The target was an SRPBCC family protein from Alphaproteobacteria. Its binding site spanned helices, loops and strand residues, mixing hydrophobic surface with polar and acidic side chains.

Target sequence: MTTIQKTVRINADIDSVWAKISDTAGISNLIGFLASSVQNGDTRTCTLDQGGELVEKIISVDPKLKRVMYSITKSPLNMEFHAASMQVNETENGSELVWTVDLLPPESVEHMEPMLAGACADMETTLAS

Starting binder, a nanobody: QVQLVETGGGLVQPGGSLKLSCAASGSSFLLYTYGWYRQAPGKQRELVATMFGLIPKISEDSVKGRFTISRDNAKNTVYLQMNSLKPEDTAVYYCNAIGLTFSREQYWGQGTQVTVSS

Folding the sequences together gives this model.
Amino acid sequence: MTTIQKTVRINADIDSVWAKISDTAGISNLIGFLASSVQNGDTRTCTLDQGGELVEKIISVDPKLKRVMYSITKSPLNMEFHAASMQVNETENGSELVWTVDLLPPESVEHMEPMLAGACADMETTLAS
Amino acid sequence: QVQLVETGGGLVQPGGSLKLSCAASGSSFLLYTYGWYRQAPGKQRELVATMFGLIPKISEDSVKGRFTISRDNAKNTVYLQMNSLKPEDTAVYYCNAIGLTFSREQYWGQGTQVTVSS
């Protein structure tokens, strides 16, 4: 069993950050290695910058919790299981995003963790703008 | 800043194999997409394979089934295993790194010569 958790500190108010996170179709505006994102209903298809696709199911967008849950259902990684949550919280000096990913098989961590790190590096800025 | 050094090129007979290495230094290895390109005499540089995070892709149809890209995170190194080499694989092979973030910083190695001749 493997879980990846990243925390991004964001110099912006929680409503501003939640507006960007809850716009699930716009994820490619927040993450540099996503060349495009198209959403039809609860199915989001992202094109990777160097080619390939992620097909994702948006499971919930909860404005009361300020939490999005999604799952990658098709990808080049051939994962057995993937579920992820993006939780936005208020902090003393702004906001934070807690990004939790549960996945199988365990070796998928080596594939996923660099992608999350790159996304988090971008989001420190793109969620604050 | 990333510095890339390719090694492993050389002269090989048709049907032979080579393993190219691209050693990366100077920045976080994990925050880049790595690629192998080749440039044959009189031709434009072409993309052969990419390593997006740990996701490999062979981009050139003529090498599918013969070439494999891989990485060793402990050694900060990306590899191109080339099997069943043909004379048309003769080229200078270049390693490339492109940042995962919006900055899209791009770096190139100096290249390594691969010559396949009978």
């Amino acid at each position: 069993m493997t879980t990846i958790q990243k925390t991004v500190r964001i110099n912006a108010d929680i409503d501003s950050v939640w507006a960007k996170i809850s716009d699930t179709a716009g994820i490619s505006n927040l993450i540099g290695f996503l060349a495009s994102s198209v959403q039809n209903g609860d199915t989001r298809t992202c094109t990777l910058d160097q080619g390939g696709e992620l097909v994702e199911k948006i499971i919930s967008v909860d404005p009361k919790l300020k939490r999005v849950m999604y799952s990658i259902t098709k990808s080049p990684l051939n994962m057995e299981f993937h579920a992820a949550s993006m939780q936005v919280n208020e902090t003393e000096n702004g906001s934070e995003l807690v990004w939790t990913v549960d996945l199988l098989p365990p070796e998928s961590v080596e594939h996923m963790e660099p992608m999350l790190a790159g996304a988090c590096a971008d989001m420190e800025t793109t969620l604050a703008s | 800043q990333v510095q890339l050094v390719e090694t492993g090129g050389g002269l090989v007979q048709p049907g032979g194999s080579l393993k190219l290495s691209c050693a990366a230094s100077g920045s976080s290895f994990l925050l880049y997409t790595y690629g192998w390109y080749r440039q044959a005499p009189g031709k434009q540089r072409e993309l052969v394979a990419t390593m997006f995070g740990l996701i490999p892709k062979i981009s050139e149809d003529s090498v599918k089934g013969r070439f494999t890209i891989s990485r060793d995170n402990a050694k900060n190194t990306v590899y191109l295993q080339m099997n069943s080499l043909k004379p048309e694989d003769t080229a200078v092979y270049y390693c490339n790194a492109i940042g995962l973030t919006f900055s899209r910083e791009q770096y190139w190695g100096q290249g390594t010569q691969v010559t396949v001749s009978s």

All structures and outcomes below were computed predictions, not measurements. Numbering is sequential along each chain rather than antibody-style, and every change was made in the binder.

Introducing Leu54→His + Ile55→Leu + Phe102→Gly gave a decline in predicted binding. In the starting design, Phe102 of CDR3 lay against target residues Asn29 to Gly32, Asp122 and Thr126. Glycine removed that ring, a plausible cost, but the mutant could not be placed reliably and the CDR2 changes may have contributed.

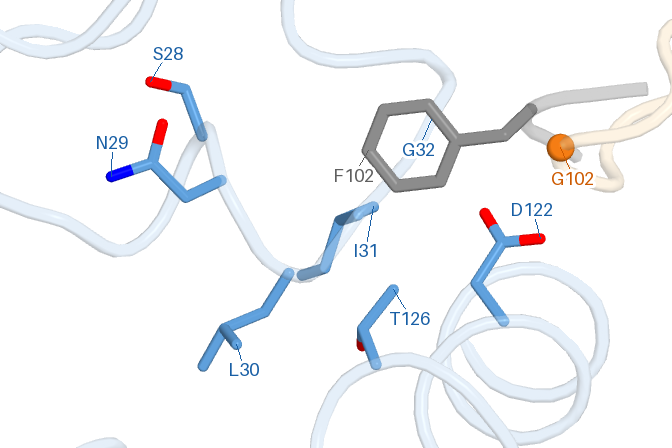
Phe102→Gly near target Ile31, Gly32 and Asp122, with the old side chain gray, the new orange and target residues blue. Only one of the repeated predictions is pictured each time, with dashes for its possible hydrogen bonds; the discussion ignores those that don't recur across predictions.

For Leu100→Phe + Arg104→Tyr, the computed effect was strongly unfavorable. In CDR3, Leu100 had touched target Phe33 and shared a backbone hydrogen bond with it, while Arg104 had bonded to target Gly32 and formed a salt bridge with Asp49. The aromatic replacements may have fitted poorly, though no dependable structure emerged.

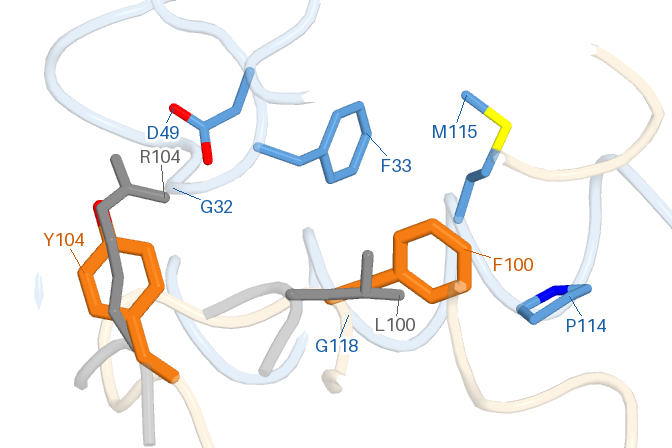
Leu100→Phe + Arg104→Tyr beside target Gly32, Phe33 and Asp49.

Relative to the running best, Leu100→Trp + Arg104→Gly made a roughly equivalent predicted binder. Tryptophan kept the hold on target Phe33 and reached Pro114 and Met115, while glycine gave up the arginine's contacts. Added hydrophobic burial may have offset the polar losses. The starting design stayed in place.

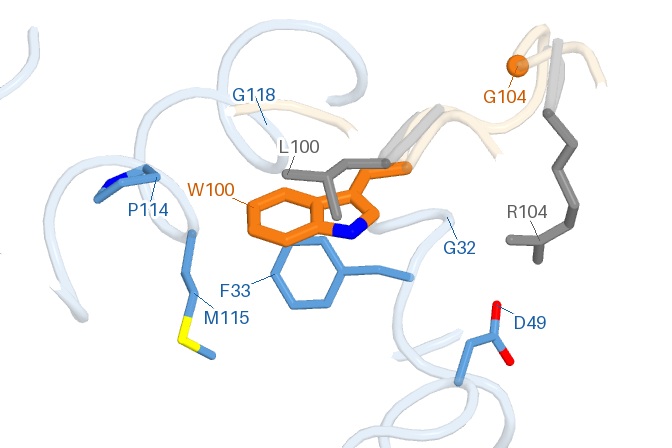
Leu100→Trp + Arg104→Gly with target Phe33, Asp49, Pro114 and Met115.

The Leu54→Ile + Leu100→Ile form was predicted to grip the target more tightly. Ile54 in CDR2 stayed against target His111 and gained Leu77, though it lost Glu110 and the His111 hydrogen bond. Ile100 retained target Phe33 and added Gly118. Branching nearer the backbone perhaps fitted better at one or both positions, and both changes were carried forward.

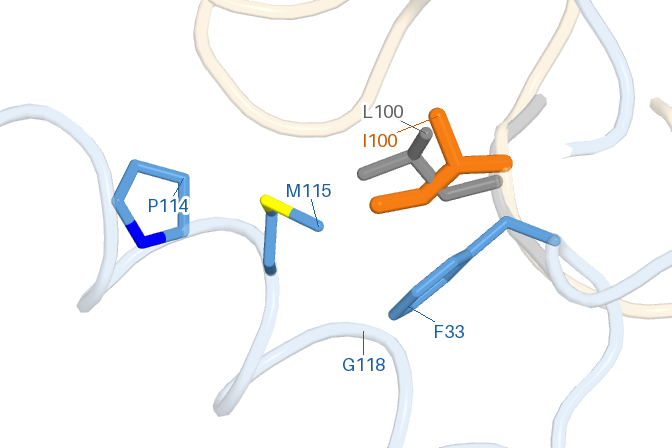
Leu100→Ile beside target Phe33 and Gly118.

What Phe52→Ile + Ile100→Met + Phe102→Tyr did to modelled binding was reduce it sharply. Phe52 in CDR2 had nestled among target Phe33, Leu48, Gln50 and Met115, a largely hydrophobic patch suited to a broad ring. With the mutant's placement uncertain, no single change could be blamed.

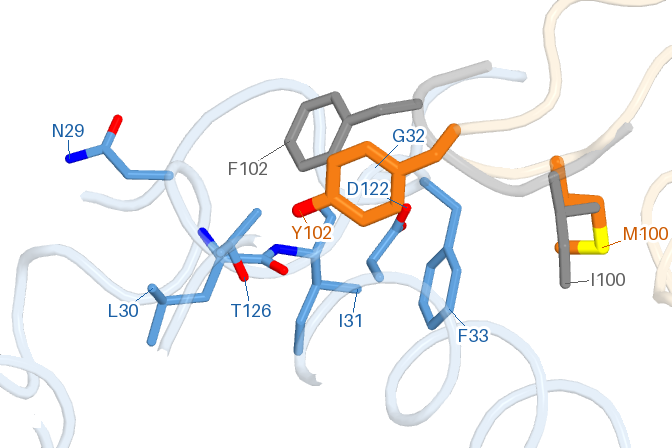
Ile100→Met + Phe102→Tyr, overlaid on the earlier design's pose, near target Phe33 and Asp122.

The bottom line on Thr33→His + Ile55→Val was poorer predicted binding. His33 in CDR1 still met target Gln50, and Val55 still met target Pro76. However, binder Phe52 lost target Phe33 and Met115, and binder Ile54 lost target His111, suggesting that the cost fell on neighboring residues.

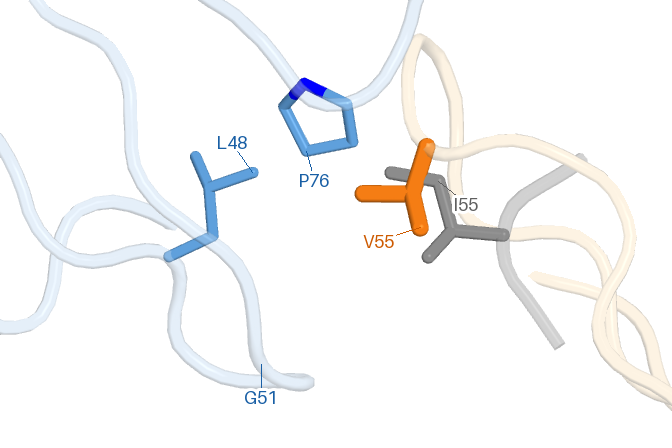
Ile55→Val with target Leu48, Gly51 and Pro76.

Introducing Phe52→Val + Ile100→Trp brought a steep decline in computed binding, with no reliable pose. Tryptophan at 100 had been tolerated earlier, in different company, so suspicion fell on shrinking Phe52, although this pair did not isolate it.

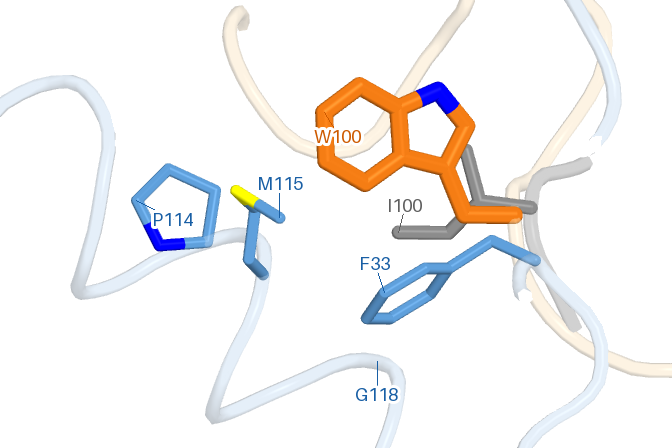
Ile100→Trp near target Phe33, Pro114 and Met115.

The predicted effect of Ile100→Leu + Thr101→Leu + Phe102→Thr was highly unfavorable. Position 100 merely returned to its starting residue. Enlarging Thr101 beside target Gly118 and Asp122, or removing the ring at 102, seemed likelier causes, but the complex was too uncertain to tell.

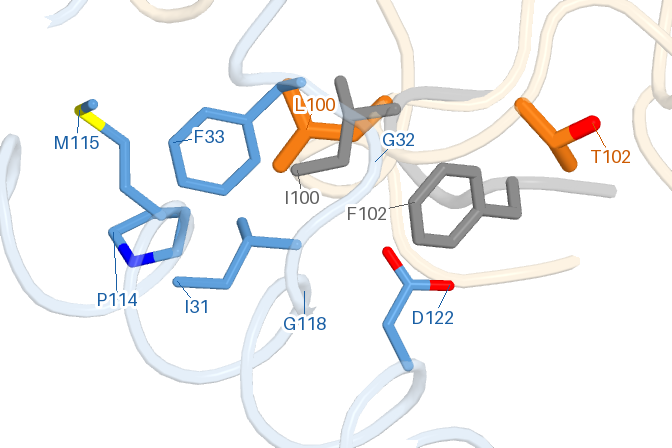
Ile100→Leu + Phe102→Thr, overlaid on the earlier design's pose, near target Gly32, Phe33 and Asp122.

Against the running best, Leu30→Arg + Ile54→Gly + Phe102→Arg made a poorer predicted binder. Arg30 in CDR1 formed a salt bridge with target Glu113 but approached the like-charged Lys6. Gly54 only grazed target His111, Arg102 kept target Asp122 and Thr126 but left Asn29 to Gly32, and binder Ile100 lost its backbone bond. The new salt bridge apparently could not cover these costs.

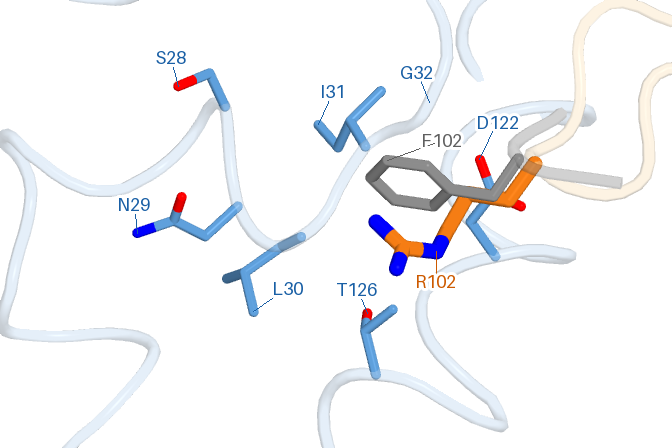
Phe102→Arg with target Asn29 to Gly32, Asp122 and Thr126.

The Ile54→Asp + Ile100→Thr + Phe102→Leu form was expected to grip far less tightly. It yielded no trustworthy structure, but polar groups replaced hydrocarbon that had faced target Leu77 and Phe33. Stripping water from such groups is generally costly without hydrogen-bonding partners.

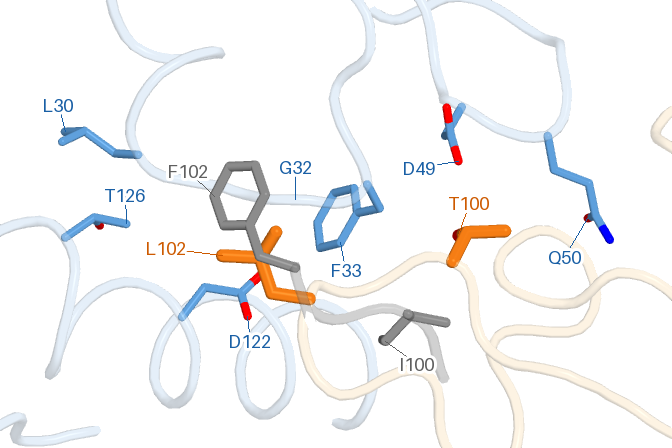
Ile100→Thr + Phe102→Leu near target Gly32, Phe33 and Asp122.

What Ile54→Val + Thr101→Glu did to predicted binding was reduce it. The shorter Val54 regained a backbone bond to target His111 but lost Leu77. Glu101 reached target Ala121 while bringing its negative charge close to Asp122, so repulsion may have outweighed the extra contact.

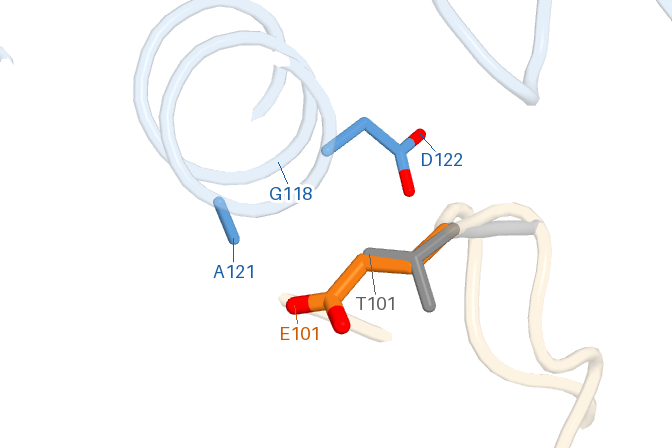
Thr101→Glu beside target Gly118, Ala121 and Asp122.

For Thr50→Lys + Ile54→Pro, the upshot was poorer computed binding. Lys50 in CDR2 hydrogen-bonded to target Gln50, which threonine had only brushed, and Pro54 added target Met115 to Leu77 and His111. These contacts did not explain the decline.

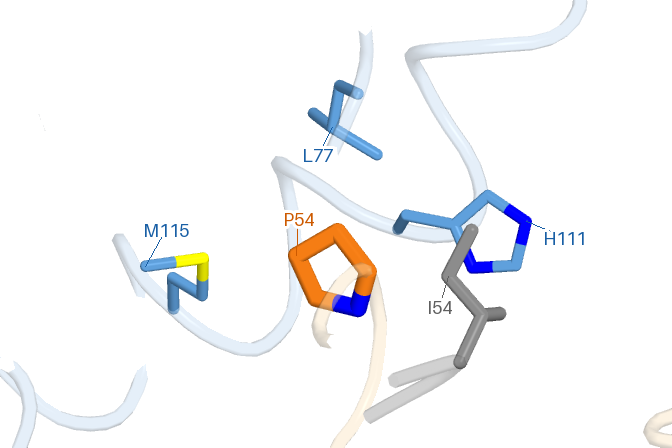
Ile54→Pro with target Leu77, His111 and Met115.

Introducing Leu31→Met + Gly53→Leu gave an improvement in predicted binding. Met31 in CDR1 kept target Ala117 and added Gly118. In CDR2, where glycine had made no lasting contact, Leu53 covered target Pro114 and Met115, although binder Phe52 let go of the latter. Broader hydrophobic coverage of this helix probably helped, and both changes joined the running best.

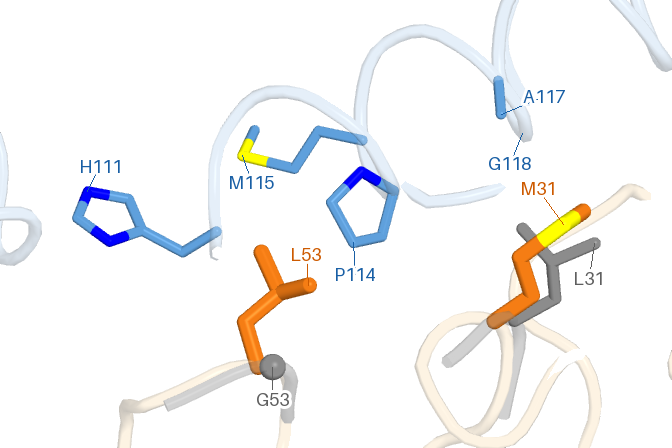
Leu31→Met + Gly53→Leu beside target Pro114, Met115, Ala117 and Gly118.

The modelled effect of Ile54→Val + Ile100→Tyr + Phe102→Ser was severely unfavorable. Ser102 hydrogen-bonded to target Asp122 but lost the ring's packing. Tyr100 reached target Pro114 and Met115 while losing Gly118 and the Phe33 backbone bond, and Val54 scarcely reached the target. Contacts also shifted in CDR1 and CDR2, suggesting a wider disturbance.

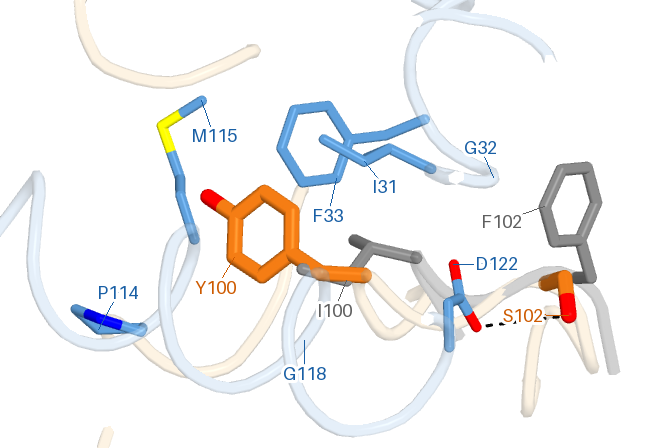
Ile100→Tyr + Phe102→Ser with target Phe33, Pro114, Met115 and Asp122.

Compared with the running best, Ile98→Arg + Gly99→Pro + Phe102→Lys made a better predicted binder. Positions 98 and 99 had no consistent target contact before or after. Lys102 kept target Gly32, Asp122 and Thr126 but left Asn29 to Ile31. Binder Ile100 also lost target Phe33, and binder Arg104 its bond to target Gly32.

The contacts alone therefore did not explain the gain. Proline may have stiffened CDR3, or added positive charge may have suited the acidic surroundings, although the earlier mutant containing Arg102 had fared worse. All three changes were kept, with none tested separately.

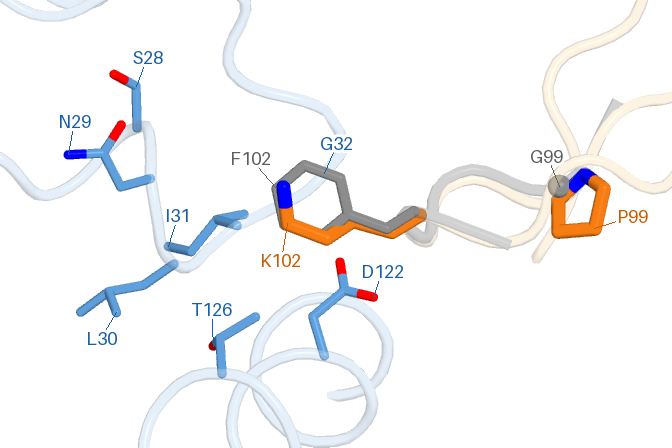
Gly99→Pro + Phe102→Lys near target Gly32, Asp122 and Thr126.

The Leu30→Val + Thr50→His form was predicted to hold the target less tightly. Val30 preserved the contact with target Pro114. Binder Thr50 had by now formed a hydrogen bond to target Gln50. Histidine bonded to that residue's backbone, while binder Ile55 and Lys57 lost their bonds to it, so the larger side chain may have displaced a useful network.

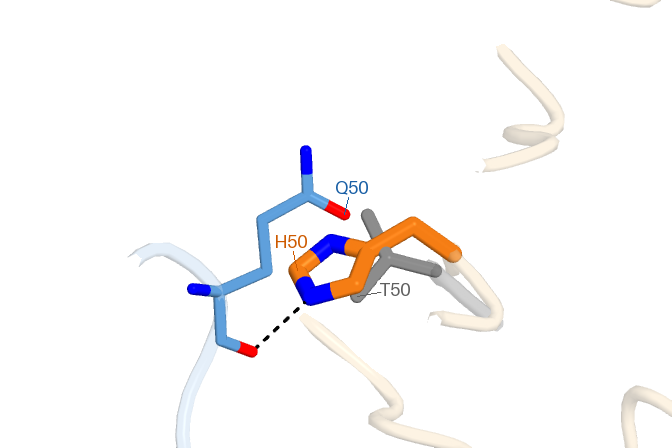
Binder Thr50→His beside target Gln50.

The overall best design carried Leu31→Met + Gly53→Leu + Leu54→Ile + Ile98→Arg + Gly99→Pro + Leu100→Ile + Phe102→Lys. Its predicted binding was far better than the starting design's, and its interface was modelled with confidence.

Final sequence: QVQLVETGGGLVQPGGSLKLSCAASGSSFLMYTYGWYRQAPGKQRELVATMFLIIPKISEDSVKGRFTISRDNAKNTVYLQMNSLKPEDTAVYYCNARPITKSREQYWGQGTQVTVSS

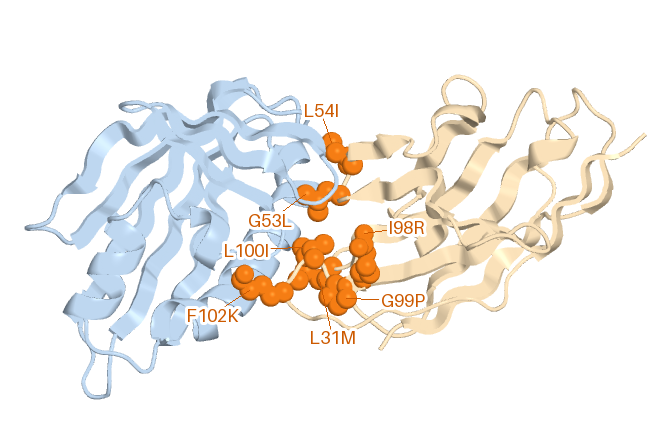
The whole final complex, with the target pale blue, the binder pale orange and side chains that differ from the start as orange spheres.

For this target, the predictions favored a hydrophobic CDR2: an aromatic Phe52 against target Phe33, Leu48 and Gln50, Leu53 on target Met115, and isoleucines at 54 and 55 across target Pro76, Leu77 and His111. In CDR1, nonpolar Leu30 and Met31 covered target Pro114 and Ala117. Polar support came from the binder's small Thr50, Lys57 and the Ile55 backbone around target Gln50, and from framework Asn73 bonding to target Glu110.

In CDR3, they favored Ile100 and an uncharged Thr101 against target Gly118, with a substantial side chain at 102 beside target Asp122 and Thr126: phenylalanine or, better, lysine accompanied by Arg98 and Pro99. Although always drawn from combined changes, the predictions argued against losing the binder's ring at 52, enlarging 50, replacing isoleucine at 54, placing an acid at 101, or leaving a small residue at 102.